The target is a GIY-YIG domain-containing protein from Bacteroidota.

Target sequence: MLEFLERYQVKGEFSLGLNENLNDQCNAPRKWSGIYLVFAKKIQLNHLIYIGISGRKGPNGKIIHRSDGIGGRIVKGKQFGEARRNSWQKQMRLAGFDRIYIKWYVTHGEVDIDFPREIEHDLLTKFHEASGQLPLWNKSF

Starting nanobody, numbered sequentially along the chain: EVQLVESGGGLVQAGGSLRLSCVASGIDIEFSAIAWYRQPPGNERDWVATINNKGTKYADSVKGRFTVSRDNAKNTLYLQMNSLEPEDTATYYCWDWINEIWGQGTLVTVSS

Computed backbone of the complex, before any changes:
Amino acid sequence: MLEFLERYQVKGEFSLGLNENLNDQCNAPRKWSGIYLVFAKKIQLNHLIYIGISGRKGPNGKIIHRSDGIGGRIVKGKQFGEARRNSWQKQMRLAGFDRIYIKWYVTHGEVDIDFPREIEHDLLTKFHEASGQLPLWNKSF
Amino acid sequence: EVQLVESGGGLVQAGGSLRLSCVASGIDIEFSAIAWYRQPPGNERDWVATINNKGTKYADSVKGRFTVSRDNAKNTLYLQMNSLEPEDTATYYCWDWINEIWGQGTLVTVSS
């Protein structure tokens, strides 16, 4: 299911433990747009807990990048009521996760030009077909 | 450190009702992904229902008869089983599929 994401030219991964700093660990670029996948404890489809995006399609059909890119979205974007650099480890403790793994993909940059929302919809659809649910940290369909 | 302990099983007549409990420790059940499974005698474990912070899903065989709920203050998940049939006879387990922790199970026997 996730293998087609490996076609993207600019991609990477990092992990975050309970006593680490998200800003220090995040190696995603501070430019461009794309998706990021969060896995709890190991990188397997049944451990995928979140599909996130950075960047949106503007009214003229062109990409609008976040000014601090995918990396900025991951670290400073709000989830669970505050910036992820403050909220993710709290959620990990509540759910019993000692480590999460983040795989990110630039879907819209200089080479690849796919819109992140369209890729997100494809992934959520495929995840729901396989599991019957949304990932744990995704709020709604 | 994560533990799940089921209770509330027993012998019940067909058409009757029973409520199972799954008490969690080491996690907060409100923010976790827990499922109910059952294992009929001599058979494989079958999925029954799943609950997370977005709602519940049920196997077709139990829809309309079984209800999952939780009490966050007691860190407890419930399975309310109504209109029980002999085919519901099984050991019932709760499962944290991300931490990969099973409970010990509680036996439900439905007599005709």

All structures and binding effects here come from computation rather than measurement.

What does D28E+N99S do to the starting design? It is predicted to destabilize the complex greatly, leaving no reliable binding pose. In CDR1, the binder's Asp28 makes a backbone hydrogen bond with target Leu94, while Asn99 in CDR3 hydrogen-bonds to target Lys41 and the Ala95 backbone. Serine may be too short to do the same.

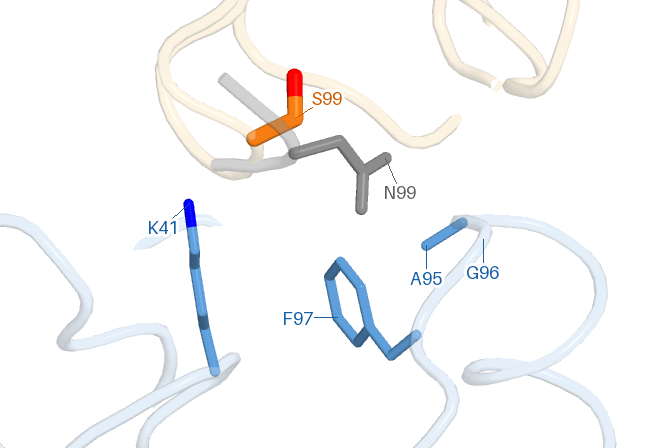
N99S near target Lys41, Ala95 and Phe97, with the old side chain gray, the new one orange and target residues blue. Dashes in these pictures mark polar contacts in a single prediction; the text follows the consensus of the predictions, so the two can differ.

How does D28N+F31L fare? This pair is expected to hurt badly. Both original CDR1 residues rest against target Leu94, and the variant cannot be placed with confidence. It loses a charge and an aromatic ring together, so either could matter.

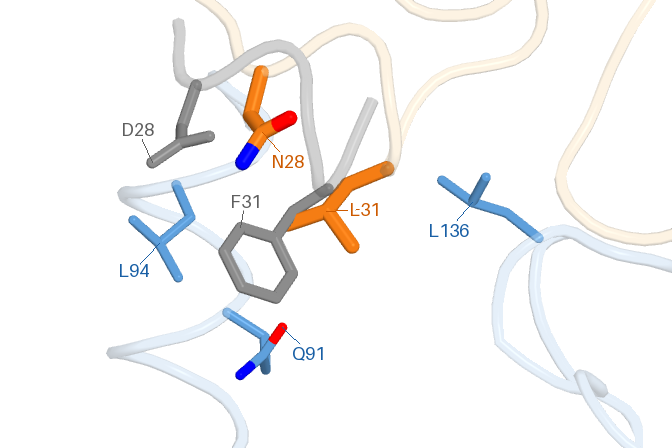
D28N+F31L beside target Gln91, Leu94 and Leu136.

What comes of G26M+N52Q? Predicted stability stays about level, and the starting design remains the incumbent. Met26 in CDR1 finds no lasting contact. In CDR2, Asn52 only grazes the target, whereas the longer Gln52 hydrogen-bonds to the backbone of target Leu134 and Pro135 and packs against Leu136. These added contacts bring no clear benefit.

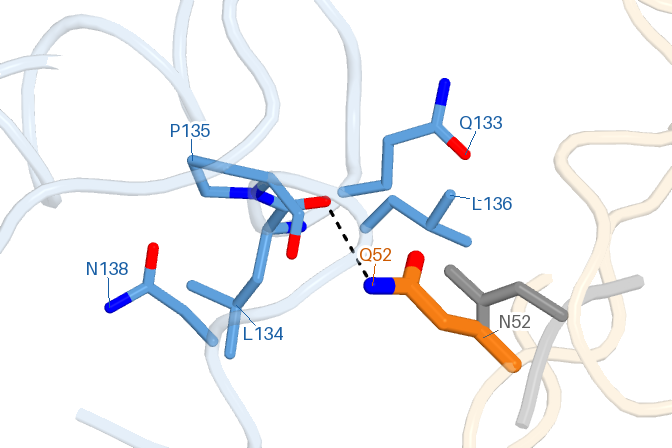
N52Q with target Leu134, Pro135 and Leu136.

And I27M+F31T? A large destabilization is predicted, with no dependable pose. The binder's Ile27 and Phe31 cover target Ala95 and Leu94, respectively. Flexible methionine and small, polar threonine may cover this nonpolar patch less well.

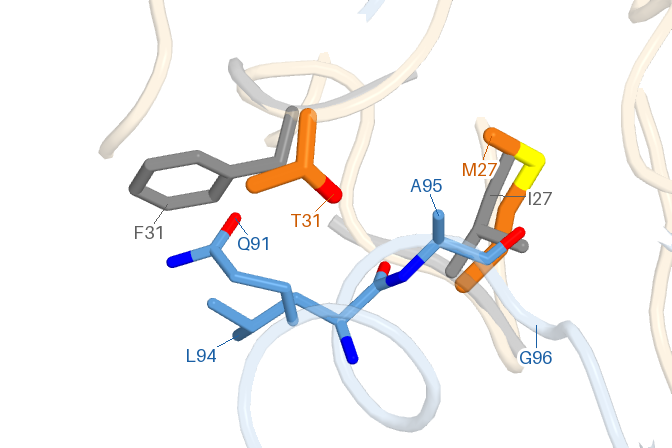
I27M+F31T, laid onto the incumbent's pose, near target Leu94 and Ala95.

What happens with F31N+A33L? The changes are expected to hurt considerably, and the model settles on no pose. A polar amide replaces the ring lying against target Leu94, plausibly a poor match. Leucine also adds bulk in CDR1, where Ala33 just brushes target Leu136.

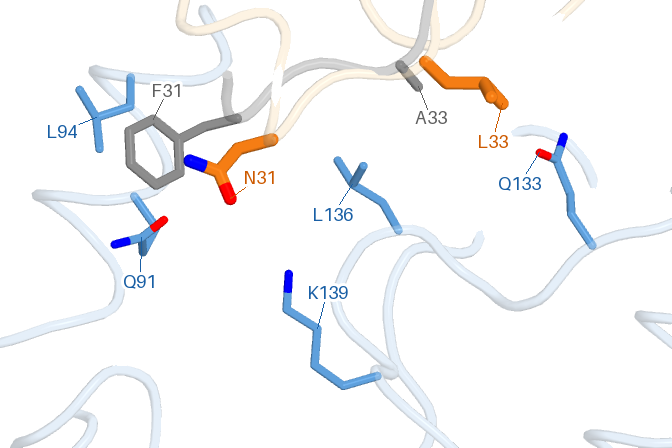
F31N+A33L among target Leu94, Gln133 and Leu136.

How about F31T+T50V? The complex is predicted to be far less stable, its arrangement uncertain. Thr50 in CDR2 packs against target Gln133, and valine keeps its shape but lacks its hydroxyl. Suspicion falls on Thr31, shared with an earlier setback, though neither change is tested alone.

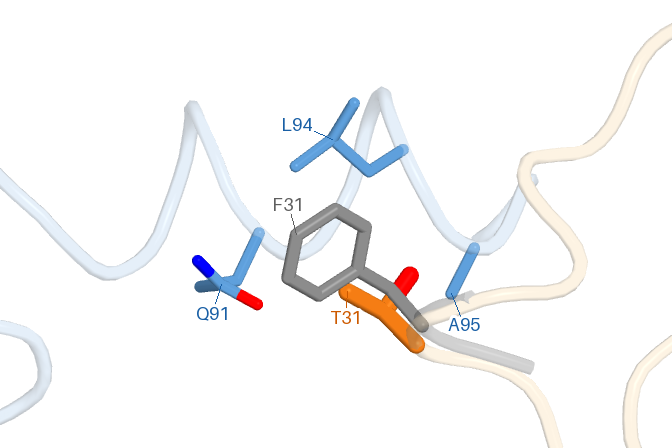
F31T, overlaid on the incumbent's pose, beside target Leu94 and Ala95.

What is the effect of T50L+N99Y? It is expected to hurt severely, yielding no credible pose. Both side chains grow, one by target Gln133 and the other by target Lys41 and Ala95. Tyrosine probably cannot reproduce the hydrogen bonds of Asn99's compact amide.

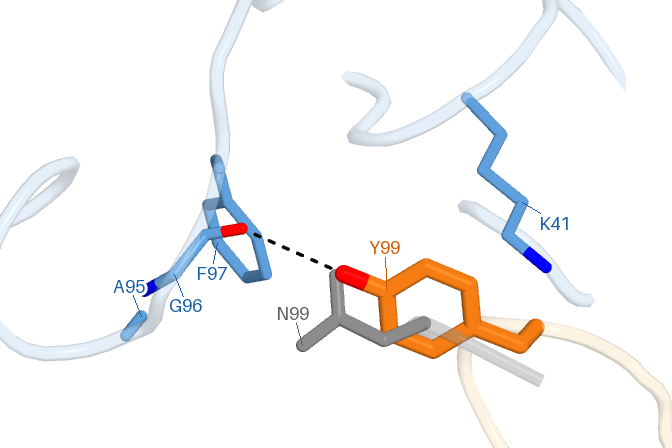
N99Y with target Lys41, Ala95 and Phe97.

Where does W97F+E100G lead? It leads to a steep predicted loss of stability and no trustworthy pose. Both changes lie in CDR3, where Trp97 touches the target only lightly, but Glu100 forms a salt bridge with target Lys42 and a hydrogen bond with His47. Glycine can supply neither, which is the likelier cause.

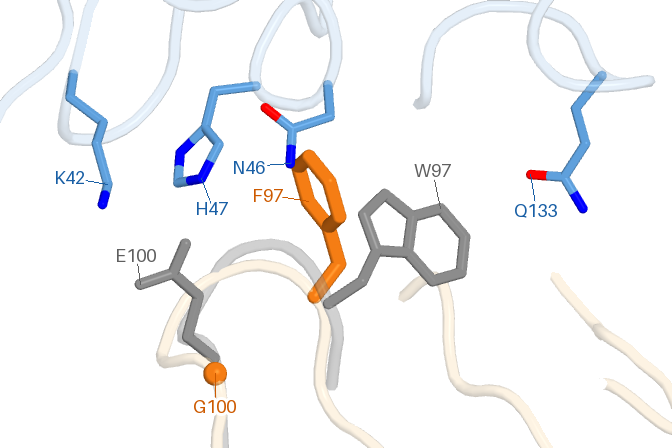
W97F+E100G, set on the incumbent's pose, near target Lys42, Asn46 and His47.

What does D28E+K54E bring? It is predicted to stabilize the complex and becomes the incumbent. Glu28 keeps Asp28's contacts with target Leu94, which points toward N99S as the trouble in the first trial. In CDR2, Lys54 lies against target Asn138 and Lys139. Glu54 instead hydrogen-bonds to target His128 and the Leu134 backbone, and packs against Gln133 and Leu134. Removing a positive charge beside a target lysine may contribute.

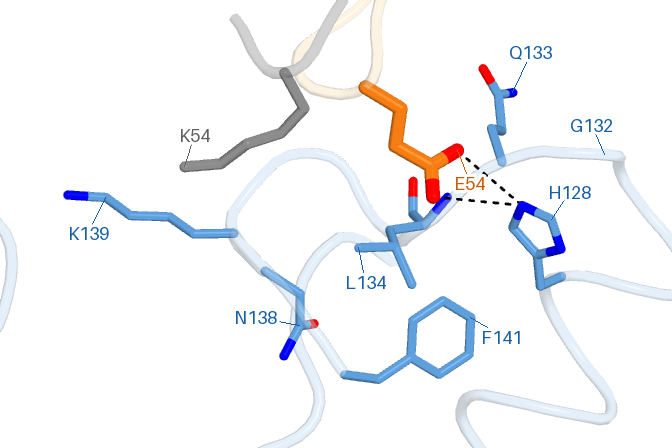
K54E with target His128, Gln133, Leu134 and Lys139.

How does G26P+I27N compare with this incumbent? It is expected to hurt a great deal, and no pose emerges clearly. The binder's Gly26 skims target Arg93 and Gly96, and Ile27 packs against Ala95. Proline may constrain the loop, while asparagine makes a nonpolar contact polar.

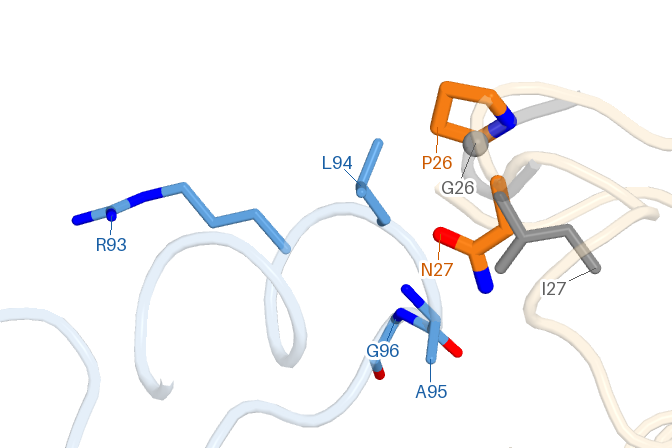
G26P+I27N, placed on the incumbent's pose, beside target Arg93, Ala95 and Gly96.

What about E54R+N99F? Strong destabilization is predicted, without a reliable pose. Arginine restores a positive charge where Glu54 bonds to target His128. Phenylalanine has no polar group to replace Asn99's bonds to target Lys41 and Ala95. Either could be responsible.

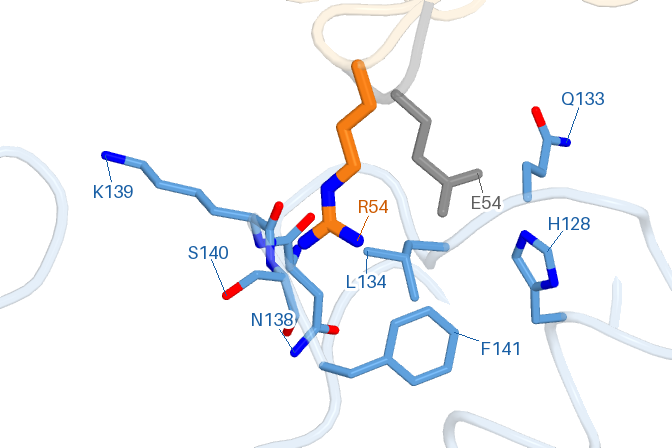
E54R, superimposed on the incumbent's pose, near target His128, Leu134 and Lys139.

What follows from N52G+I98Y? The pair is expected to help and is carried forward. In CDR3, Ile98 packs against target Phe97 and Leu136 and bonds through its backbone to His47. Tyr98 keeps all this, adds packing with target Ala40, His47, Leu48 and Ile49, and hydrogen-bonds to the Leu48 backbone. A ring with a polar tip seems well suited to this largely hydrophobic pocket. Gly52 gives up the incumbent's hydrogen bond to target Gln133, while neighboring Asn53 trades a bond to the target backbone at Leu136 for bonds at Leu134 and Pro135, so both changes may contribute.

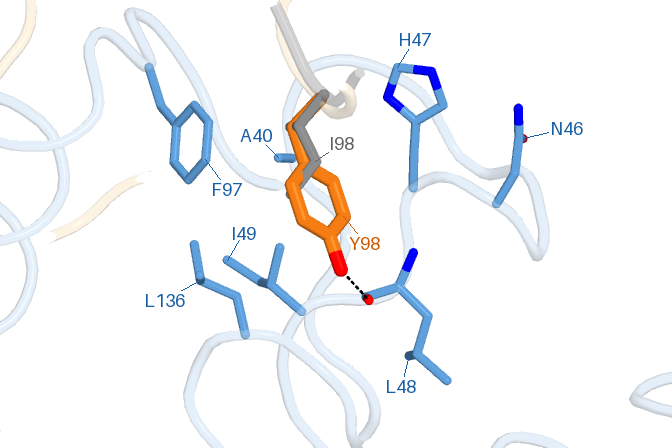
I98Y among target Ala40, His47, Leu48, Ile49, Phe97 and Leu136.

What does N53Q+N99F do? It is predicted to destabilize the complex sharply, leaving the pose unresolved. Asn53 in CDR2 bonds to the backbone of target Leu134, Pro135 and Asn138, and glutamine may overshoot. Phe99 again removes the amide that bonds to target Lys41 and Ala95, so the blame cannot be divided.

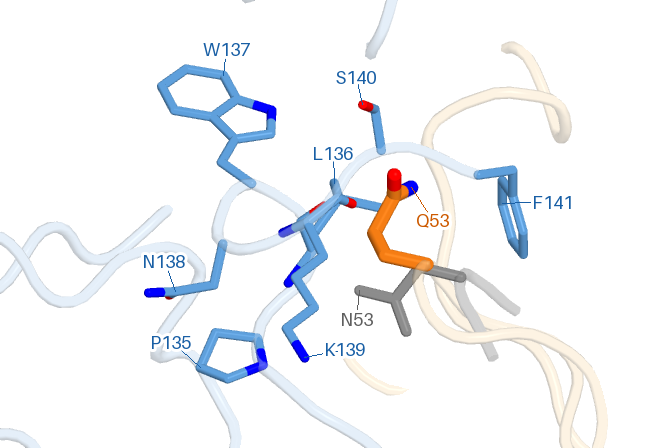
N53Q beside target Pro135, Leu136 and Asn138.

How does A33N+Y98W turn out? It is expected to hurt substantially. The nanobody still docks, with Asn33 gaining a hydrogen bond to target Gln133. Trp98 retains the bond to the target's Leu48 backbone and reaches Gln133 and Pro135, but loses packing with Ala40 and Leu48 and the backbone bond to His47. The larger ring may fit the pocket poorly.

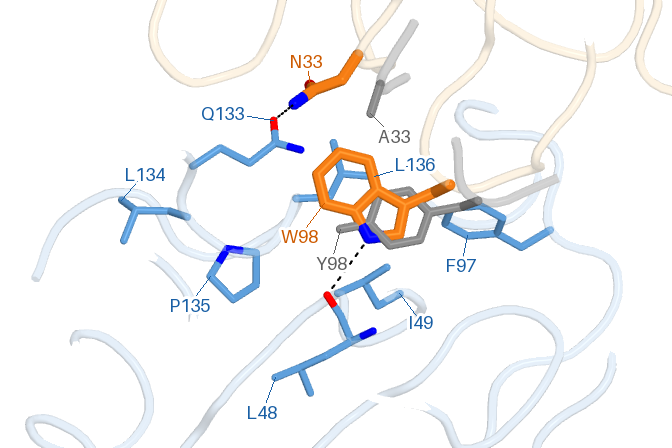
A33N+Y98W with target Leu48, Phe97, Gln133 and Leu136.

And N53D+Y98F? Predicted stability falls a long way, and no convincing pose is found. Aspartate cannot donate hydrogen bonds to the target's backbone carbonyls as Asn53 can. Phenylalanine lacks the hydroxyl that probably links Tyr98 to target Leu48. Both remove a donor, and either loss might be costly.

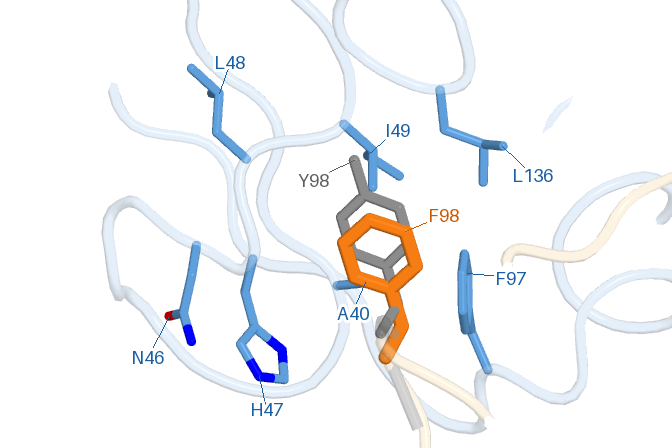
Y98F near target His47, Leu48, Ile49 and Phe97.

What results from F31M+A33F? It is predicted to stabilize the complex and takes over as the incumbent. Met31 still packs against target Leu94, so a ring is not essential there. Where Ala33 hardly reaches target Leu136, Phe33 packs against both it and Gln133, and the binder's Asn53 and Glu54 gain backbone hydrogen bonds to Gln133. The new ring plausibly fills spare room, though its effect is not isolated.

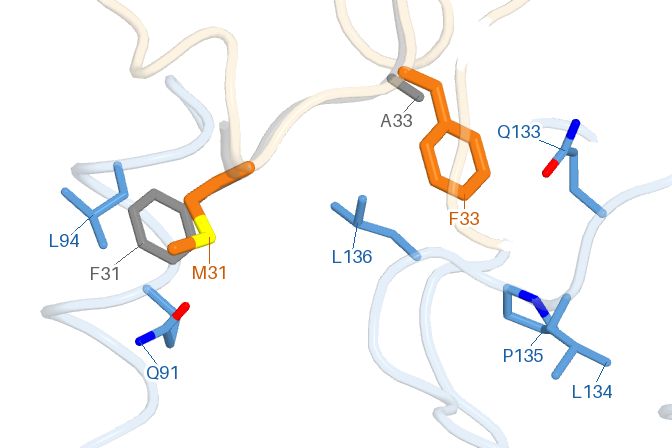
F31M+A33F with target Leu94, Gln133 and Leu136.

Which design is best overall? It is this last incumbent, carrying D28E+F31M+A33F+N52G+K54E+I98Y, which is predicted to form a far more stable complex than the starting design, with a confidently modelled interface.

Final sequence: EVQLVESGGGLVQAGGSLRLSCVASGIEIEMSFIAWYRQPPGNERDWVATIGNEGTKYADSVKGRFTVSRDNAKNTLYLQMNSLEPEDTATYYCWDWYNEIWGQGTLVTVSS

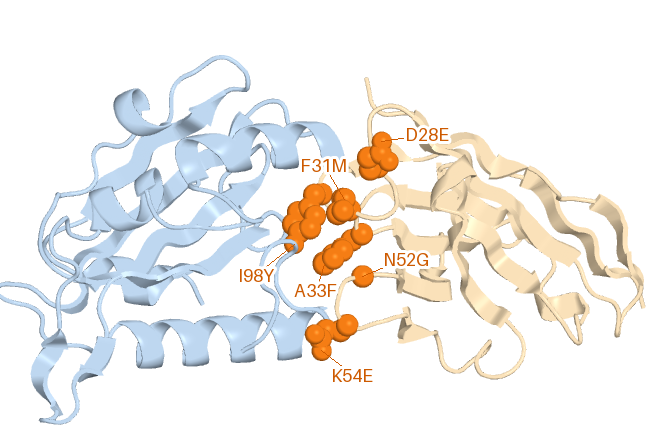
The whole final complex, with the target pale blue, the binder pale orange and side chains that differ from the start as orange spheres.

What, then, does this target want from a binder? Although every change was tested in a pair, the predictions favor tyrosine at binder position 98, in the pocket lined by target Ala40, His47, Leu48, Ile49, Phe97 and Leu136. Beside it they favor keeping Asn99 for the target's Ala95 backbone and Glu100 for its Lys42 and His47. Target Leu94 and Ala95 suit Ile27, an acidic residue at 28 and a long nonpolar side chain, methionine or phenylalanine, at 31. The target's loop from Gln133 to Leu136 suits Phe33 for packing, Asn53 for backbone hydrogen bonds and glutamate rather than a basic residue at 54.

The predictions argue against shorter or polar residues at 31, replacing Asn53, Asn99 or Glu100, and exchanging Tyr98 for another aromatic. Extra hydrogen bonds alone do not ensure a predicted gain, as the variants with Gln52 and Asn33 show.